The target is a cytochrome P460 domain-containing protein from Hyphomicrobiales.

Target sequence: MAKSYTGGKHWAATRWKGFTQVTTQPYVSATHGGRQVQNLVNKIGLNAYKKFDDIKAVPVGSTMAKPSFTVGKDGEAKLGPLFIMEKMTKGFNADTSNWRYAAILPGGNTMGVTKATNSAGVAFCHECHVSGEDNDFLLLAPEEYRVK

Starting binder: QSLFDRFEQFIMLMEMMAEMEEFSAKGLKLSPDQAEEFRRLLKEFRKSGFFDPEFLDEIEELFNKLVN

Modelled complex:
Amino acid sequence: MAKSYTGGKHWAATRWKGFTQVTTQPYVSATHGGRQVQNLVNKIGLNAYKKFDDIKAVPVGSTMAKPSFTVGKDGEAKLGPLFIMEKMTKGFNADTSNWRYAAILPGGNTMGVTKATNSAGVAFCHECHVSGEDNDFLLLAPEEYRVK
Amino acid sequence: QSLFDRFEQFIMLMEMMAEMEEFSAKGLKLSPDQAEEFRRLLKEFRKSGFFDPEFLDEIEELFNKLVN
């Protein structure tokens, strides 16, 4: 297995595997290019996130990691971007409701970070997540794949 | 320009960058056909306006190191 994402300098790239997985198995996400994804949440966000459809707000510092991959015809997985959402303090960026989005490549290079590297390239992430505004901008796995 | 189009451009750039990472790690150079395709993609990415120009400049510098 490659040393996924950990070649980079993004803080979550070296820590996300220690987050709590909140999905029971990978599932296909139509909104992430039909890739298979898992959902993980750091300790700060975990209790709030497990309200799932009843999430009102997660604490500042809550961080969600969504590793992605595709499966070839031979059954071999090919890693895709690691998608990150981090709840920042009030005042960080009103345009994203103070969410910091990031995308990190399997080799560790940063594809984009809100208000940092290639911020324009990840701006669209929030435009989709605004549909989850009543759930603190979090788009959840289908209920059948959620941990209990 | 839909969110779907922006996401498709994002994925295309991600795949290009991932391939460049692999070639660089292996000390390989792009074939002439790959290089021409990557030049075409870079032109499209710039025209799209979806990405920071300074970021695309950095990507192009990396690309140039993989061309003979």

None of these binders has been made or tested, so every structure and binding effect below is a prediction.

## Mutant 1: positions 7, 18, 21 and 55

Q: In the binder's first helix, F7 rests on the target's H32, G33 and F124, A18 grazes its L105, and E21 hydrogen-bonds to its N109. Binder F55, in the third helix, meets the target's M111, T117 and N118. What is the verdict on F7->L, A18->S, E21->K and F55->I together?

A: Very unfavourable; predicted binding drops sharply. The mutant cannot be placed on the target with confidence. Losing two aromatic rings and reversing a charge could each contribute.

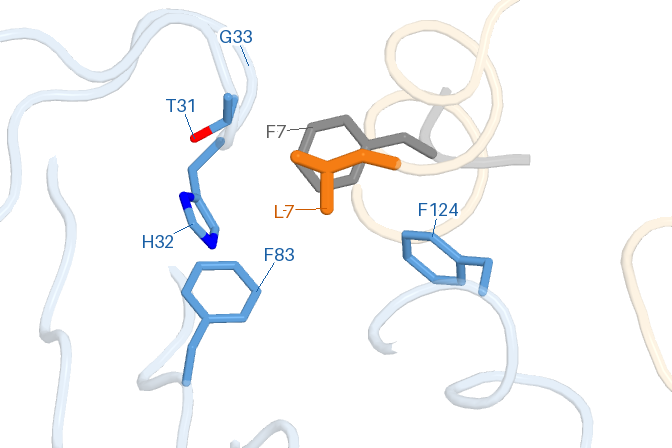
F7->L near target T31, H32, G33, F83 and F124, with the old side chain gray, the new one orange and target residues blue. Here and below, any dashes link polar atoms that lie close in one sampled model; the description keeps to bonds found in a majority of the models.

## Mutant 2: position 18

Q: The binder's small A18 only just reaches the target's L105. Would A18->L strengthen the grip?

A: Yes, the predicted grip is much stronger. L18 lies against the target's P81 and P106, probably filling a hydrophobic space that alanine leaves open. Binder E22 gains a salt bridge with target K78, while binder F7 shifts from the target's H32 and G33 to T31. This mutant becomes the parent sequence.

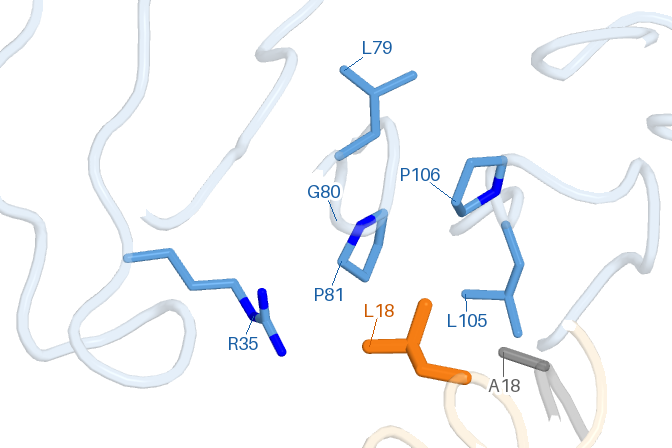
A18->L beside target P81, L105 and P106.

## Mutant 3: positions 6 and 52

Q: Binder R6 leans on the target's F124 and forms a salt bridge with its E127. Binder D52, in a loop, hydrogen-bonds to the target's N118 and S119. Do R6->V and D52->P leave binding intact?

A: No, they are predicted to impair it severely, and no reliable bound arrangement emerges. Valine cannot form the salt bridge, and proline lacks both a carboxylate and a backbone NH, so two polar anchors may be failing at once.

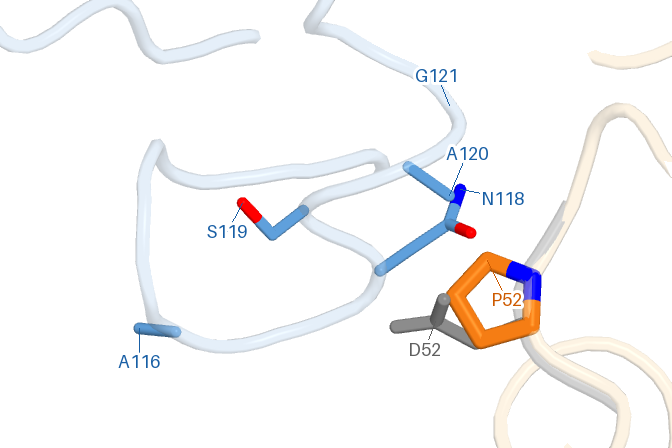
D52->P, laid onto the parent's pose, near target N118, S119 and A120.

## Mutant 4: positions 6 and 7

Q: Binder R6 pairs with the target's E127, binder F7 touches its T31, and both sit against its F124. Which way does affinity move with R6->G and F7->K?

A: Steeply downward, by prediction. G6 makes no lasting contact, K7 keeps only F124, and binder L3 and D52 also lose contacts. Plausible costs include the missing salt bridge, a flexible glycine in a helix, and a charge beside an aromatic ring.

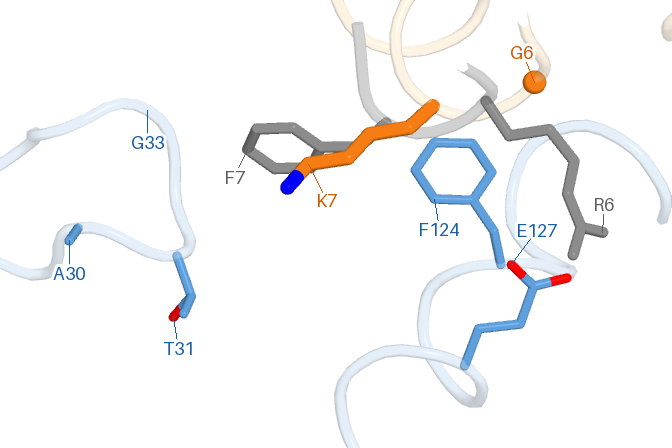
F7->K and R6->G near target T31, F124 and E127.

## Mutant 5: positions 7 and 14

Q: Binder F7 contacts the target's T31 and F124, and binder M14 covers its P81 and M111. If built, would a mutant with F7->M and M14->V beat the parent sequence?

A: Most likely, yes; it is predicted to bind better. M7 keeps F124, and V14 keeps both P81 and M111. Binder I11 now reaches target G33, and binder M17 reaches target N109. The slimmer side chains may let the helix settle closer, though neither can be credited alone. Both join the parent sequence.

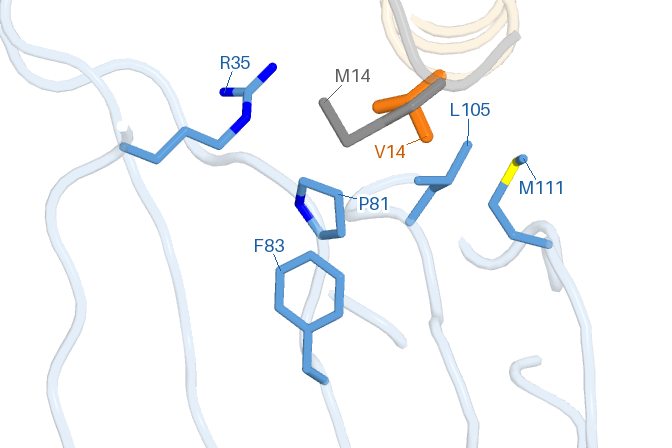
M14->V near target P81, F83, L105 and M111.

## Mutant 6: positions 7 and 55

Q: Binder M7 touches the target's F124, and binder F55 spans its M111, T117 and N118. Do M7->L and F55->L give a stronger binder, a weaker one, or no change?

A: A much weaker binder, as modelled. L7 still meets F124, but L55 loses T117, and binder M17 and L18 shed contacts too. Mutant 1 also pairs L7 with the loss of F55's ring, so either change could be the problem.

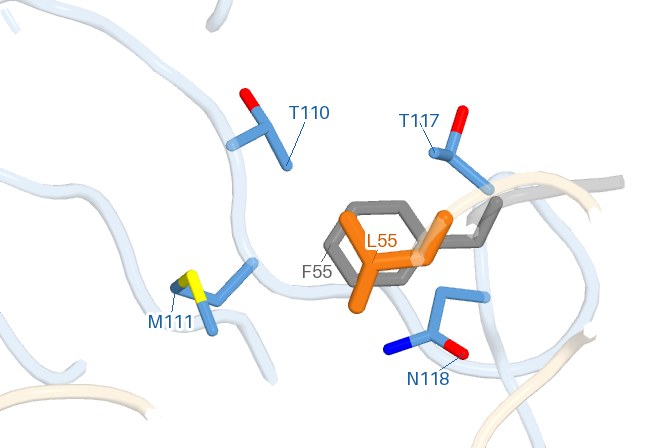
F55->L beside target M111, T117 and N118.

## Mutant 7: position 50

Q: F50, in a binder loop, only brushes the target's A120 and G121. What is the verdict on F50->Y?

A: Neutral; predicted binding is flat. Y50 makes a backbone-to-backbone hydrogen bond with target G121. That bond needs no particular side chain, and the added hydroxyl seems to find no partner. The parent sequence stays.

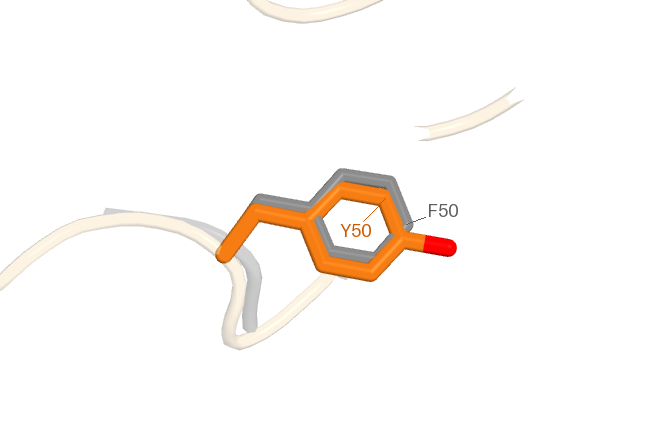
F50->Y, with no target residue close enough to draw.

## Mutant 8: position 24

Q: S24, in the binder's first helix, has no consistent contact with the target. Would S24->E strengthen the grip?

A: No, predicted binding stays roughly where it was. E24 finds no partner either, so this position probably lies outside the interface. The substitution is set aside.

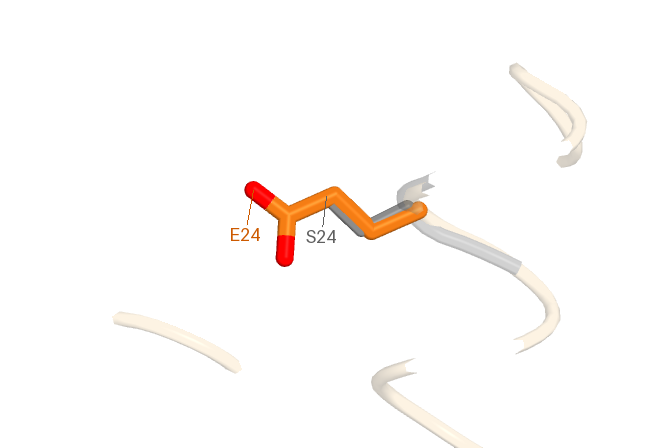
S24->E, with no target residue within drawing range.

## Mutant 9: positions 50 and 52

Q: Binder F50 skims the target's A120 and G121, while binder D52 hydrogen-bonds to its N118 and the backbone of S119. Do F50->Y and D52->E leave binding intact?

A: Yes, predicted binding is essentially untouched. Y50 stays peripheral. The longer E52 preserves those hydrogen bonds and adds one to the target's A120 backbone, while binder F55 loses target T117. Either acid appears to suit this loop, and the parent sequence is unchanged.

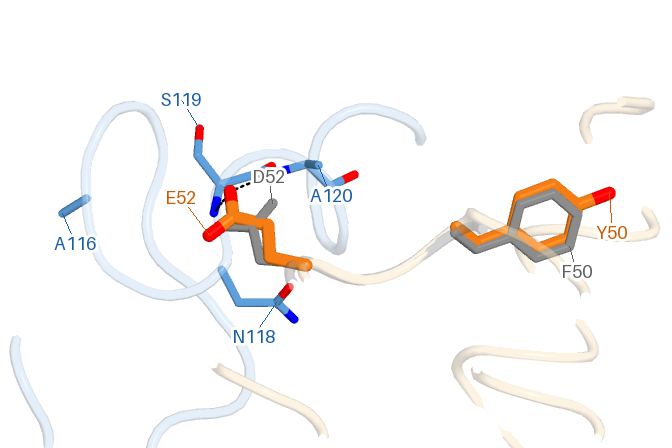
D52->E and F50->Y near target N118, S119 and A120.

## Mutant 10: positions 11, 15, 24 and 50

Q: Binder I11 touches the target's G33, E15 only grazes its R35, S24 has no regular partner, and F50 skims its A120 and G121. Which way does affinity move with I11->F, E15->D, S24->E and F50->Y?

A: Upward, according to the prediction. F11 spreads across the target's H32, G33 and F83, and D15 forms a salt bridge with its R35. E24 and Y50 add no contacts and were each neutral alone, so the gain probably comes from the larger ring, the charge pair, or both. All four enter the parent sequence.

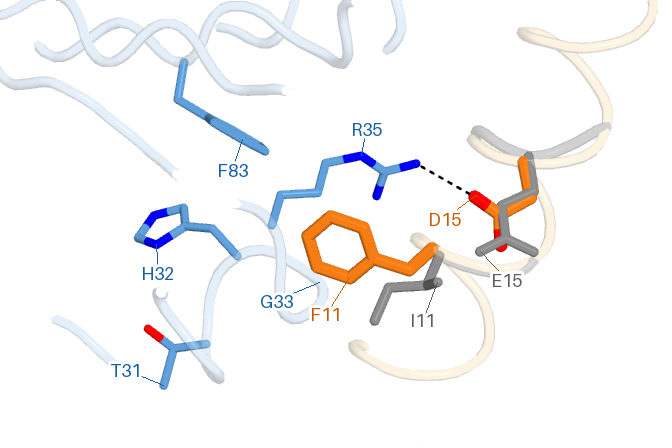
I11->F and E15->D beside target H32, G33, R35 and F83.

## Mutant 11: position 10

Q: Binder F10 sits against the target's M111 and F124. If built, would F10->M beat the parent sequence?

A: Probably not; it is predicted to fall short. M10 touches the same two residues, so its partners alone do not explain the loss. A flat, rigid ring may fit this hydrophobic patch more snugly than a flexible chain.

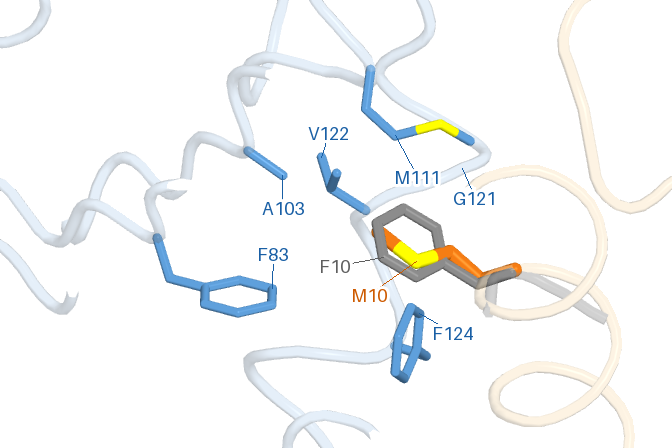
F10->M among target F83, M111 and F124.

## Mutant 12: positions 7, 10, 18 and 62

Q: Binder M7 and F10 share the target's F124, and F10 also meets its M111. Binder L18 covers the target's L105 and P106, and L62, in the third helix, brushes its N109. Do M7->A, F10->W, L18->K and L62->F give a stronger binder, a weaker one, or no change?

A: A far weaker binder, in the prediction. W10 reaches more of the target, including P81, F83 and A103, but A7 nearly loses F124 and F62 stays marginal. K18 gives up the hydrophobic contacts and brings a positive charge close to the target's R35. That repulsion is a likely cost, and tryptophan's own effect remains unknown.

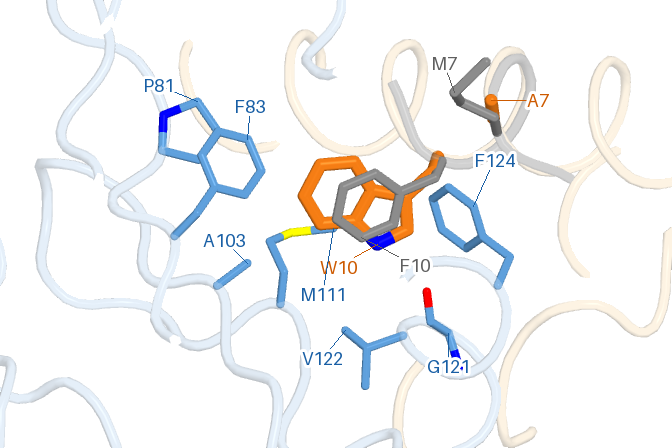
F10->W and M7->A near target P81, F83, M111 and F124.

## Mutant 13: positions 18 and 50

Q: Binder L18 rests on the target's L105 and P106, and binder Y50 hardly reaches its A120 and G121. What is the verdict on L18->M and Y50->N?

A: Neutral; computed binding holds level. M18 keeps both partners and extends to the target's G80 and P81, while N50 makes a backbone hydrogen bond with its G121. Another long hydrophobic side chain seems acceptable at 18, and position 50 appears not to need a ring. Neither substitution is kept.

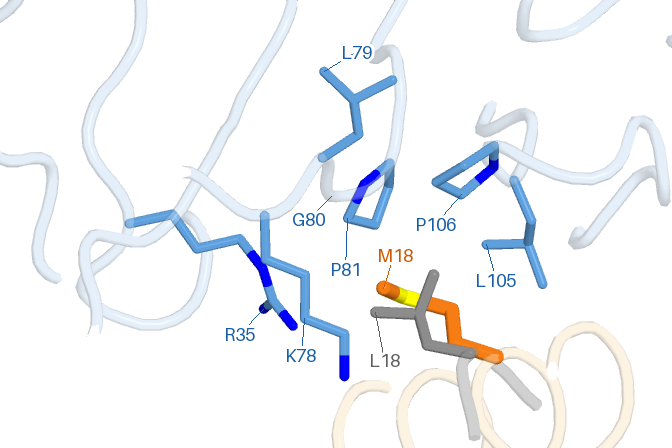
L18->M beside target G80, P81, L105 and P106.

## Mutant 14: positions 10 and 18

Q: Binder F10 contacts the target's M111 and F124, and binder L18 its L105 and P106. Would F10->V and L18->V strengthen the grip?

A: No, the modelled grip weakens greatly. V10 loses M111, V18 loses P106, and binder M17 slips off the target's N109 and M111. Valine is probably too short at one or both sites, and it is also a poor helix former.

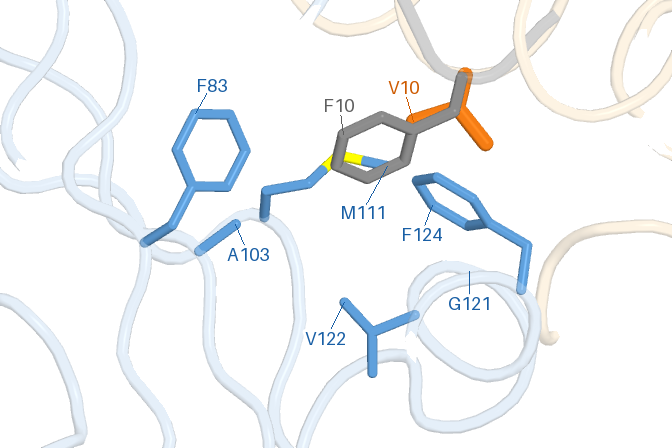
F10->V near target F83, M111 and F124.

## Mutant 15: position 21

Q: Binder E21 lies along the target's L105 and G107, hydrogen-bonding to the G107 and N109 backbone and to the N109 side chain. Does E21->W leave binding intact?

A: No, predicted binding suffers badly. W21 touches N109 but makes none of those hydrogen bonds, and binder M17 loses the target's N109 and M111. This target loop appears to want a hydrogen-bond acceptor, which a bulky indole cannot supply.

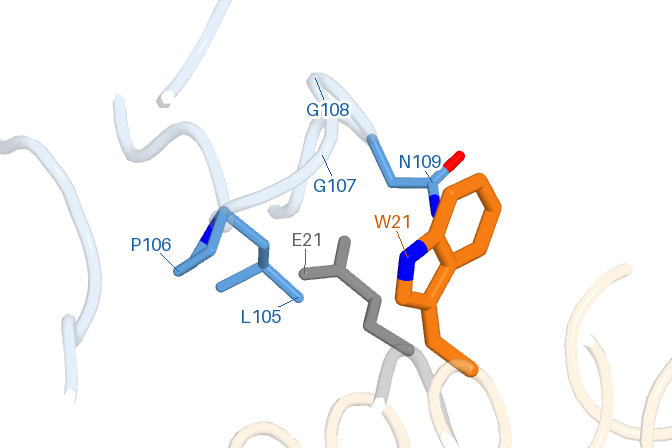
E21->W beside the target loop from L105 to N109.

## Mutant 16: positions 52 and 62

Q: Binder D52 rests against the target's N118 and hydrogen-bonds to it through its own backbone, while binder L62 just grazes the target's N109. Which way does affinity move with D52->T and L62->D?

A: Downward, as computed. T52 loses the hydrogen bond and hardly meets N118, and D62 stays marginal. The loosened loop is one likely cause, but a charge at 62 might also disturb the binder's own fold.

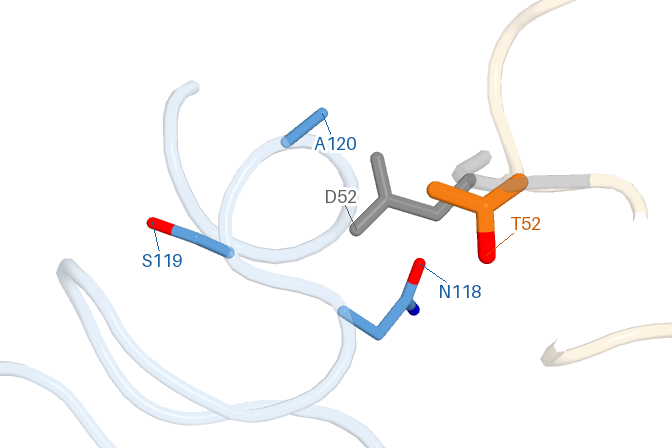
D52->T near target N118, S119 and A120.

## Mutant 17: position 21

Q: Binder E21 hydrogen-bonds to the target's G107 and N109. If built, would E21->R beat the parent sequence?

A: Probably not; its predicted binding is weaker. R21 keeps a hydrogen bond to N109 but loses those to the target's backbone. Arginine is a donor and presumably cannot replace the carboxylate there, though the retained bond may explain why it costs less than tryptophan.

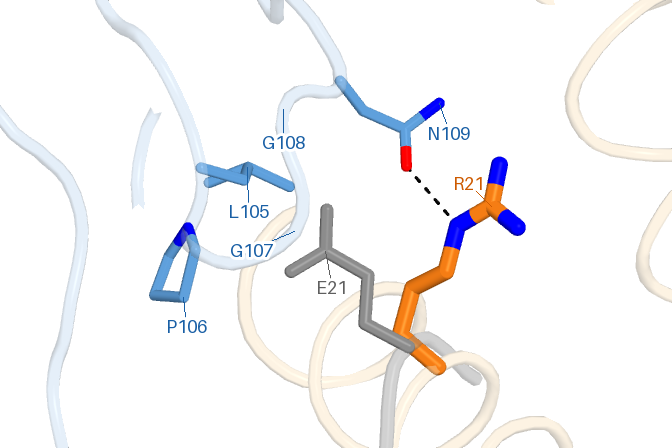
E21->R near target L105, G107 and N109.

## Mutant 18: positions 10, 14, 17 and 51

Q: Binder F10, V14 and M17 all touch the target's M111, and also reach its F124, P81 and L105 respectively. Binder F51 rests on the target's G121. Do F10->M, V14->I, M17->L and F51->L give a stronger binder, a weaker one, or no change?

A: A considerably weaker binder is predicted. I14 keeps its partners, but M10 and L17 both lose M111, L17 also loses target N109, and L51 only skims G121. F10->M was harmful alone, and thinner coverage at 17 and 51 may deepen the loss.

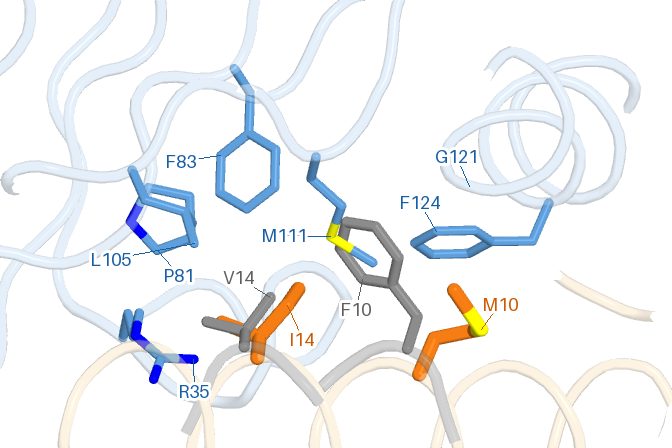
F10->M and V14->I near target P81, M111, G121 and F124.

## What this target wants

The best design is mutant 10, predicted to bind far better than the start. It carries F7->M, I11->F, M14->V, E15->D, A18->L, S24->E and F50->Y.

Final binder: QSLFDRMEQFFMLVDMMLEMEEFEAKGLKLSPDQAEEFRRLLKEFRKSGYFDPEFLDEIEELFNKLVN

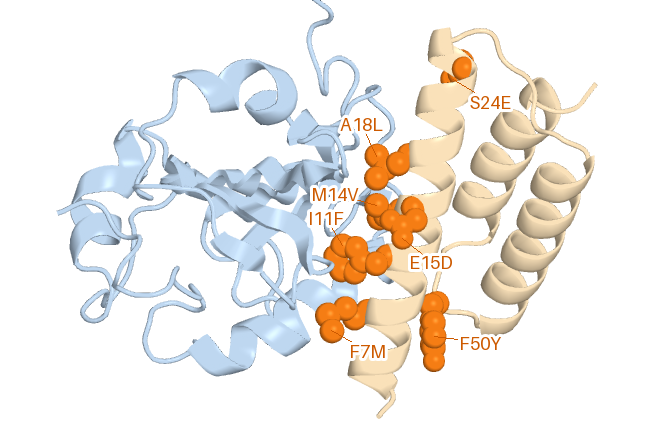
The final complex, with the target pale blue, the binder pale orange and the side chains that differ from the start as orange spheres.

The predictions favor a hydrophobic stripe along the binder's first helix. L3, M7 and F10 gather around the target's F124, while F10, L13, V14 and M17 cover its M111, helped by F55 from the third helix. Phenylalanine is preferred to methionine at 10, and a long hydrophobic residue at 18, beside the target's L105 and P106, gives the clearest single gain. F11, over the target's H32, G33 and F83, arrives as part of another predicted improvement.

Around that stripe, the predictions favor matched polar groups. The best-supported is binder E21, bonding to the target's G107 and N109. Binder R6, D15 and E22 pair with the target's E127, R35 and K78 respectively, and either aspartate or glutamate at 52 holds its N118. Binder positions 24 and 50 look tolerant.

The predictions argue against replacing E21 with an aromatic or positive residue, or F10 with a smaller one. On evidence from combined substitutions only, they also discourage removing R6, the acid at 52 or the ring at 55, and putting a short or positive side chain at 18.